# Substitutions in a minibinder against a putative addiction module antidote protein

The target was a putative addiction module antidote protein from Pseudomonadota.

Target sequence: MKTCAKHDDWLMCQLADVEFAAEYLNAASEDEDPASYLAALRKVVEARGGMAFVAEKTNLSRETLYRTLSSRGNPTIRTLNAVLKATGLRFGVSANAS

Starting binder: SNQENYKEKTKMIAKLAFIITKGRKKASKSKTKKAKRIYKSLEEIHGELIELAALLAEVMAAGKPDKSKPINYLFTKLNALGKWLQAVVSQ

Computed backbone of the complex, before any changes:
Amino acid sequence: MKTCAKHDDWLMCQLADVEFAAEYLNAASEDEDPASYLAALRKVVEARGGMAFVAEKTNLSRETLYRTLSSRGNPTIRTLNAVLKATGLRFGVSANAS
Amino acid sequence: SNQENYKEKTKMIAKLAFIITKGRKKASKSKTKKAKRIYKSLEEIHGELIELAALLAEVMAAGKPDKSKPINYLFTKLNALGKWLQAVVSQ
Repeated sequence: MKTCAKHDDWLMCQLADVEFAAEYLNAASEDEDPASYLAALRKVVEARGGMAFVAEKTNLSRETLYRTLSSRGNPTIRTLNAVLKATGLRFGVSANAS
Repeated sequence: SNQENYKEKTKMIAKLAFIITKGRKKASKSKTKKAKRIYKSLEEIHGELIELAALLAEVMAAGKPDKSKPINYLFTKLNALGKWLQAVVSQ
């Protein structure tokens, strides 16, 4: 039986669901601080395979992946797409509501 | 349809989860009474979010909509609180 009483533990359980992970990242992308998106992506990576697994699938060293996804990171579009694919996701865009 | 209903509730739950995560980080950096009050509000909202997520999962697993009244109540309440919380956390 899985108990996820603390918010962080509960969140990690939810992010294992690919549909939830997609919506979590979409919510983060609406934030004006790009570091928010990178923070959300790190949690998705941790929940959906871990840094080691994703580093292997993207042909990056663990250290490069950590640095690239850090709050100061600036992943290339190629790297971002590879990380999303490794976690069961892909790019999507939506028109802005106005 | 059940697919559209599930997807909409999942979107709201995920959005609130992000806002709570951001708010907890922001409140932990401040020592003001306002920050402590915000942190307490985040804990209450998180508790209700977990309850909604659990009720939704139970209905989806059982295929029985008997839980629709408490689900709709929590969804309506959390949607309103989420808009308030989004504004507070984004400052």

All structures and outcomes here were computed, and none was confirmed by experiment.

1. The first step changed binder Lys11 to Trp, and the result ranked worse than the parent, meaning the best design so far. Both side chains lay against target Glu23 from the binder's first helix. The substitution probably gave up a useful positive charge near that acid, and the large ring found no new partner. Lys11 stayed.

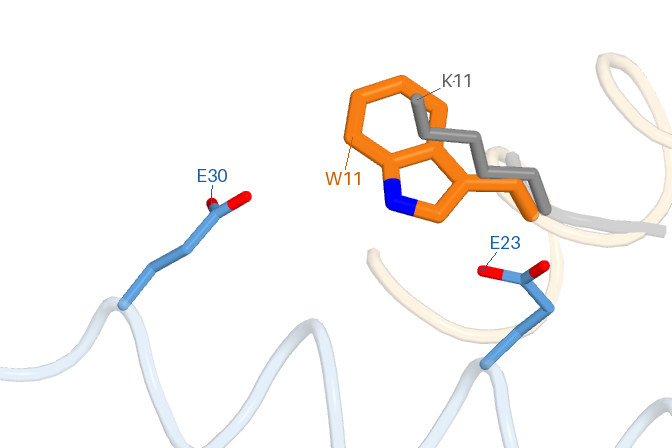
Binder Lys11 (gray) to Trp (orange), with target Glu23 and Glu30 (blue). Throughout, dashed lines are the polar contacts of just the one model drawn; a bond that most other predictions lack is treated as absent in the text.

2. Changing binder Arg24 to Phe, further along the first helix, made the design more likely to bind, by the model. Arginine had touched only target His7, whereas the ring also reached Thr3 and Cys4. A nonpolar side chain may suit this spot because it can cover the histidine without burying a charge. This design became the parent.

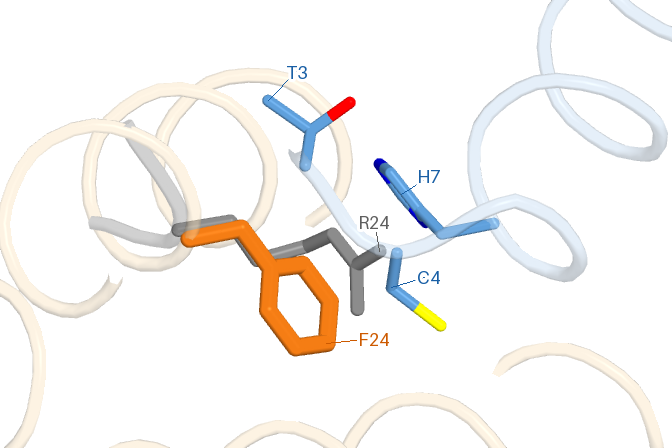
Binder Arg24 to Phe, with target Thr3, Cys4 and His7.

3. Binder Met60 to Lys, in the second helix, ranked better and was carried forward. Neither residue made lasting contact with the target, so the contacts did not explain the gain. An indirect effect on the binder's fold or overall charge was possible.

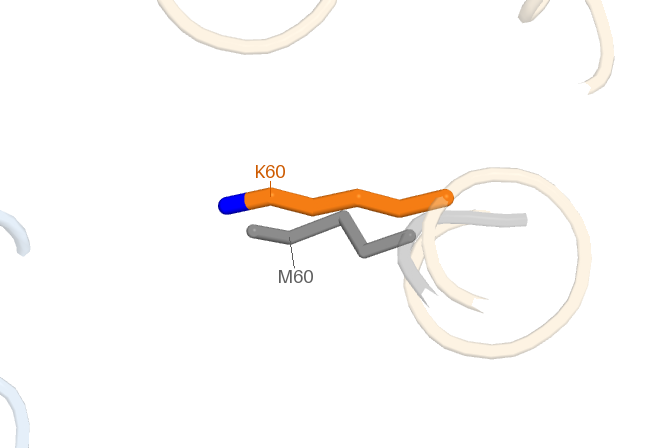
Binder Met60 to Lys, with no target residue near enough to draw.

4. With binder Ser28 to Asp, the ranking stayed about level. Serine, in the first helix, had rested against target Lys2, but aspartate only grazed it and formed no salt bridge despite the opposite charge. Elsewhere, binder Lys25 came close to target Arg42, a potentially repulsive pairing. The parent was unchanged.

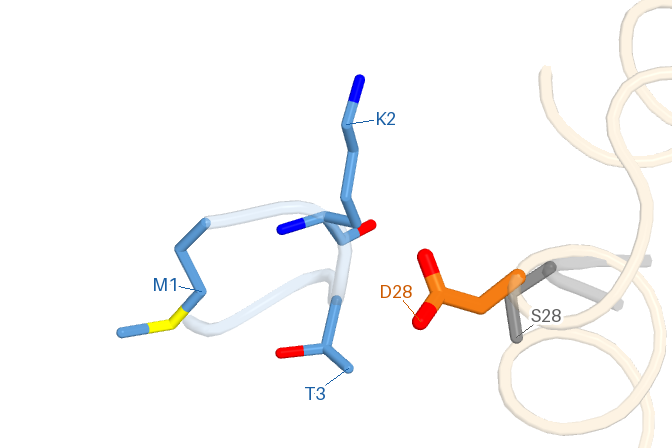
Binder Ser28 to Asp, with target Met1, Lys2 and Thr3.

5. Binder Ser28 to Tyr was about as likely to bind as the parent, by the model. Tyrosine met target Lys2 as serine had, and its extra bulk reached nothing new. Small, acidic and aromatic residues had ranked alike here, suggesting that the position contributed little. Ser28 remained.

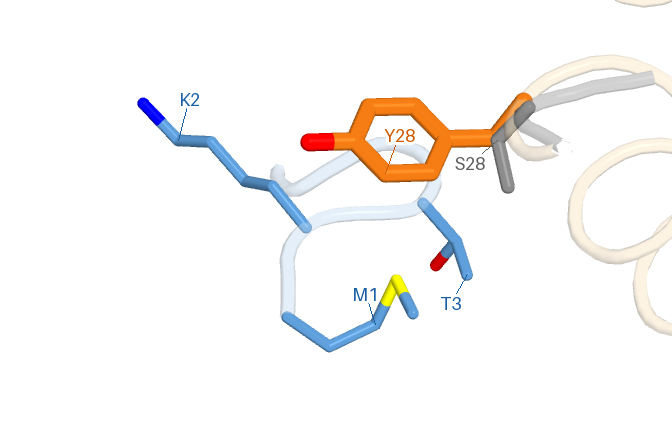
Binder Ser28 to Tyr, with target Met1, Lys2 and Thr3.

6. The next step took binder His46 to Ser, in the second helix, and the design ranked better. Histidine had hydrogen-bonded to target His7 and leaned on both His7 and Trp10. Serine kept the bond and the contact with His7 but let go of Trp10, while binder Lys25 moved near target Arg42. The smaller residue may have supplied the same bond with less crowding. Ser46 joined Phe24 and Lys60 in the parent.

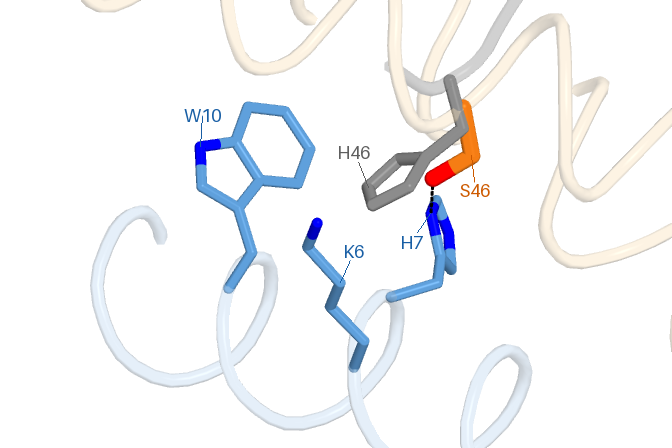
Binder His46 to Ser, with target Lys6, His7 and Trp10.

7. Replacing binder Ile13 with Phe made no real difference to the ranking. From the first helix, isoleucine had fitted against target Trp10 and Phe20. Phenylalanine lost Trp10 and only brushed Phe20, so those contacts seemed dispensable, perhaps because neighboring binder residues covered the same rings. Ile13 was retained.

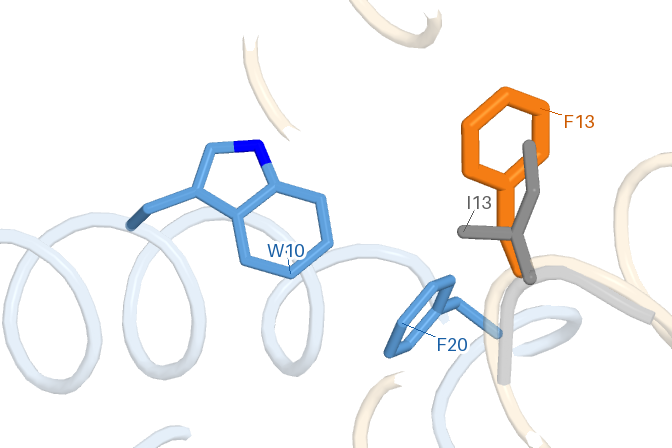
Binder Ile13 to Phe, with target Trp10 and Phe20.

8. Binder Lys11 to Tyr left the design less likely to bind, by the model. Tyrosine kept the contact with target Glu23, reached Asn26 and Ala27, and hydrogen-bonded to Glu30, while binder Phe18 lost touch with Ala27. Both aromatic replacements had removed a positive charge beside an acidic surface, which plausibly mattered more than any added contact. The parent kept its lysine.

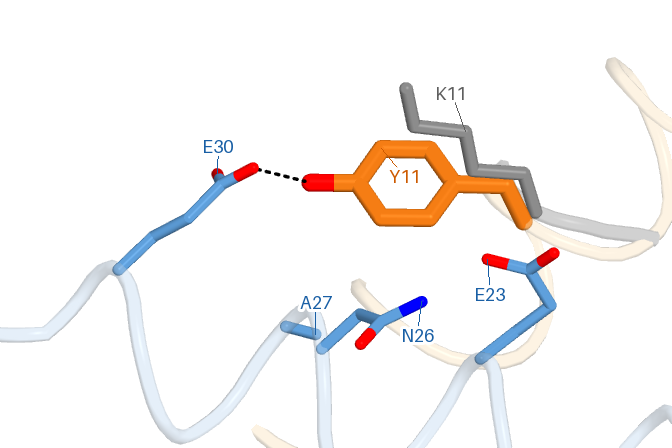
Binder Lys11 to Tyr, with target Glu23, Asn26, Ala27 and Glu30.

9. The substitution of binder Ala14 to Val ranked about the same as the parent and was not adopted. Like alanine, valine sat against target Phe20, Glu23 and Tyr24. Around it, however, binder Ile13 lost Phe20, Lys15 lost Ala27 and Ala17 lost Tyr24. The branched side chain may have nudged the first helix away, offsetting any benefit of its larger surface.

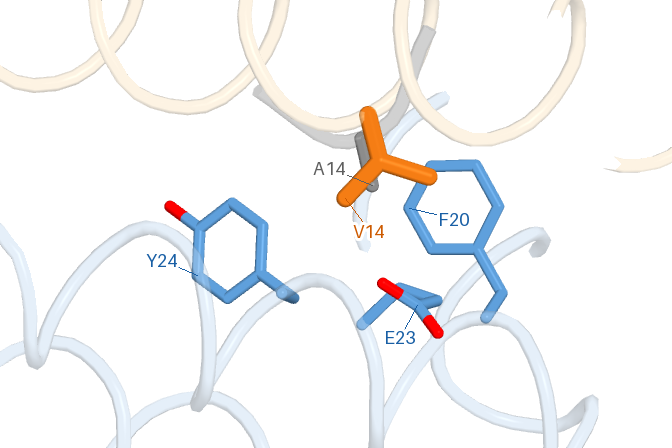
Binder Ala14 to Val, with target Phe20, Glu23 and Tyr24.

10. After binder Lys22 to Asn, the design ranked worse. Lysine had reached from the first helix to form a salt bridge with Asp31, in a target loop. Asparagine, shorter and neutral, made only glancing contact with Asp31 and Ser36. The lost charge pair was the likely cause, and Lys22 stayed.

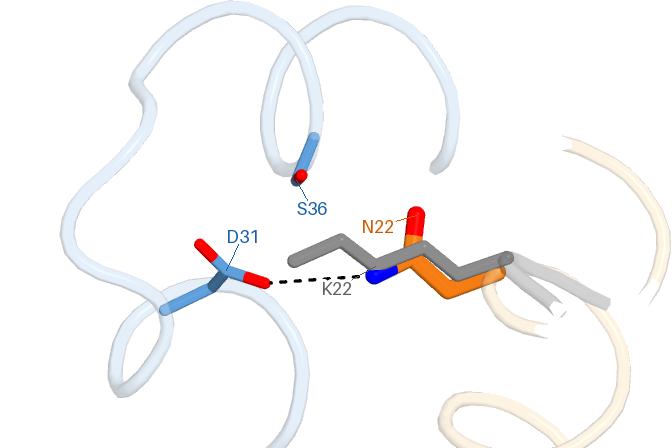
Binder Lys22 to Asn, with target Asp31 and Ser36.

11. Binder Ala17 to His was far less likely to bind, by the model. Alanine, in the first helix, had nestled against target Trp10 and Tyr24. Histidine touched these as well as His7, Leu11 and Phe20, while binder Ile13 parted from Trp10. The added contacts probably signaled crowding, with a polar ring forced into a largely hydrophobic space suited to a methyl group. The substitution was dropped.

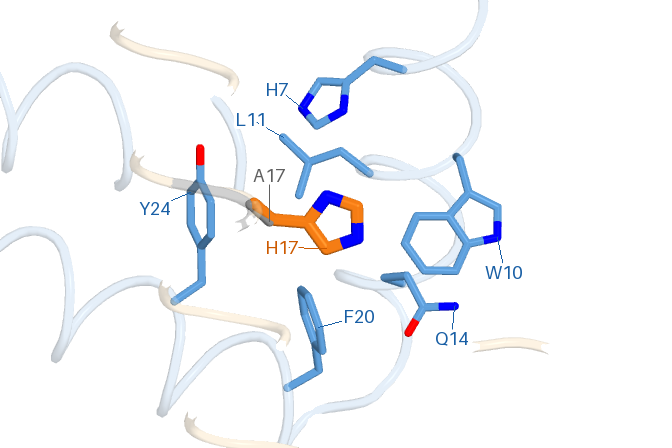
Binder Ala17 to His, with target His7, Trp10, Leu11, Gln14, Phe20 and Tyr24.

12. Changing binder Ser46 to Glu produced a worse ranking. Serine's hydrogen bond and close fit with target His7 both disappeared, and glutamate found no stable partner. The longer, charged side chain was apparently a poor match for a bond at such short range. Ser46 was kept.

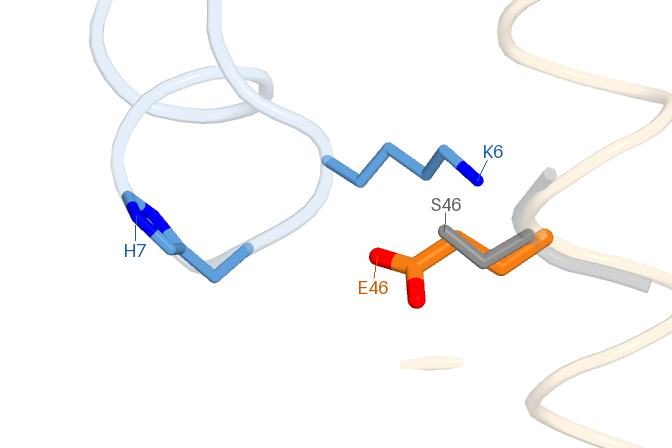
Binder Ser46 to Glu, with target Lys6 and His7.

13. Binder Phe24 to Leu left the ranking essentially unchanged. In this parent, phenylalanine touched only target His7, and leucine did the same, while binder Thr21 gained a hydrogen bond to target Tyr24. The tie suggested that the earlier gain over arginine owed more to nonpolar character than to an aromatic ring. Phe24 remained.

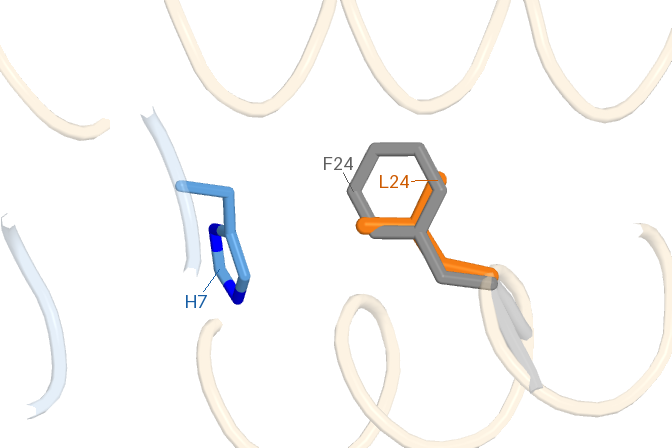
Binder Phe24 to Leu, with target His7.

14. With binder Ile13 to Pro, the design ranked far worse. Proline lost target Trp10 and scarcely met Phe20, but that had also been true of phenylalanine. This time binder Ala17 and Leu49 also left Trp10, and Lys11 left Glu23. New contacts appeared earlier in the helix, where binder Tyr6 hydrogen-bonded to target Asp17 and touched Glu19, and binder Lys7 met Glu23. Proline cannot donate a backbone hydrogen bond, so it probably distorted the helix and shifted the interface. It was discarded.

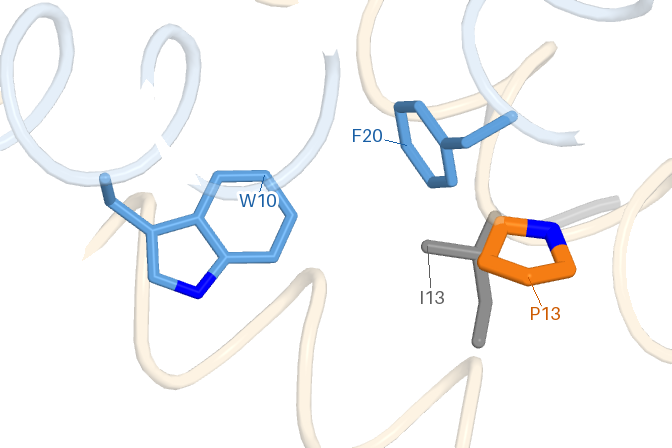
Binder Ile13 to Pro, with target Trp10 and Phe20.

15. By the model, binder Ser46 to Asn was neither more nor less likely to bind. Asparagine preserved both the hydrogen bond and the contact with target His7, and binder Thr21 gained a bond to target Tyr24. Taken with histidine and glutamate, this pointed to a preference for a compact, neutral hydrogen-bonding residue. The parent kept serine.

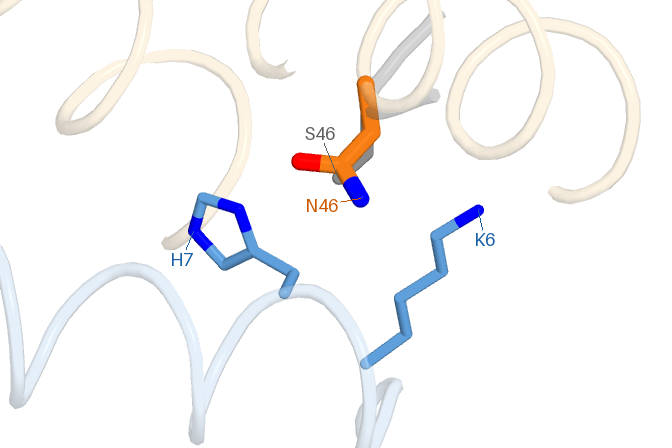
Binder Ser46 to Asn, with target Lys6 and His7.

16. Binder Ile13 to Met ranked on a par with the parent and was not carried forward. Methionine gave up target Trp10 and only skimmed Phe20. Since phenylalanine, methionine and proline had all lost the same direct contacts, the large penalty for proline most plausibly came from the backbone.

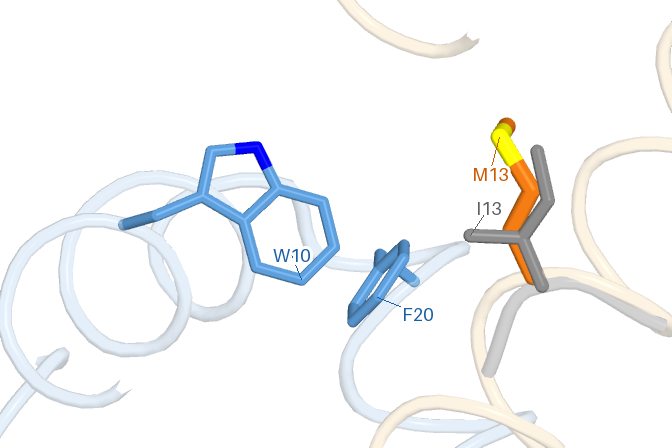
Binder Ile13 to Met, with target Trp10 and Phe20.

17. Binder Leu49 to Arg, in the second helix, made the design less likely to bind, by the model. Arginine lay against target Trp10 as leucine had and added a hydrogen bond to His7, but binder Ser46 lost its close fit against His7. The new bond may not have repaid that loss and the cost of placing a charge on a hydrophobic patch. Leu49 stayed.

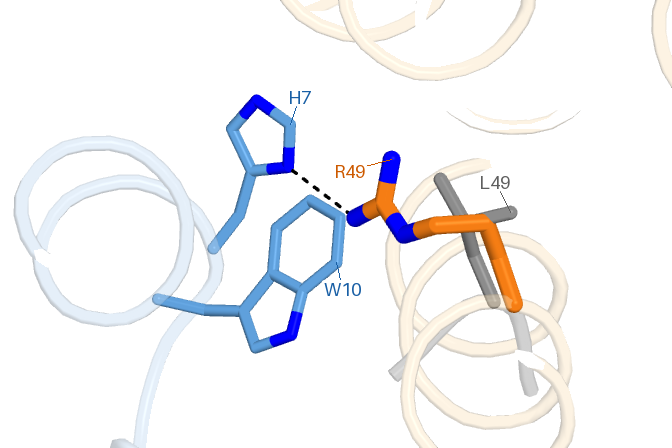
Binder Leu49 to Arg, with target His7 and Trp10.

The best design overall was the one from step 6, carrying Arg24 to Phe, Met60 to Lys and His46 to Ser. It ranked far better than the starting binder, and its interface was predicted with confidence.

Final binder: SNQENYKEKTKMIAKLAFIITKGFKKASKSKTKKAKRIYKSLEEISGELIELAALLAEVKAAGKPDKSKPINYLFTKLNALGKWLQAVVSQ

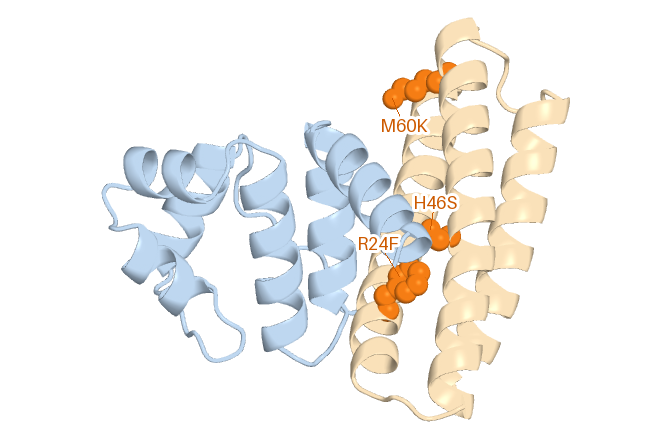
The final complex, with the target in pale blue, the binder in pale orange and the side chains that differ from the start as orange spheres.

The predictions favored a close, mostly nonpolar fit over target Trp10, Phe20 and Tyr24. Binder Ala14 and Ala17 lay at its center, where valine was tolerated at 14 and histidine was very costly at 17. Position 13 accepted several hydrophobic residues, and position 49 preferred leucine to arginine. Binder Thr10, Phe18, Ile50 and Ala53 also contributed contacts, though they were never varied.

Around target His7, the model favored a hydrophobic residue at binder position 24, either Phe or Leu, and a compact neutral hydrogen-bonding residue at 46, either Ser or Asn. The untested binder Ile20 and Thr21 also met this histidine. Along the target's acidic side, lysine was preferred at binder position 11, beside Glu23, and at 22, paired with Asp31, while the untested Lys15 paired with Glu30. Position 28 was indifferent to the residues tried, and Lys60 helped for reasons the contacts did not reveal.

The predictions argued against proline at binder position 13, a bulky polar ring at 17, glutamate at 46, arginine at 24 or 49, and trading the lysines at 11 and 22 for neutral residues, even when a replacement touched more of the target.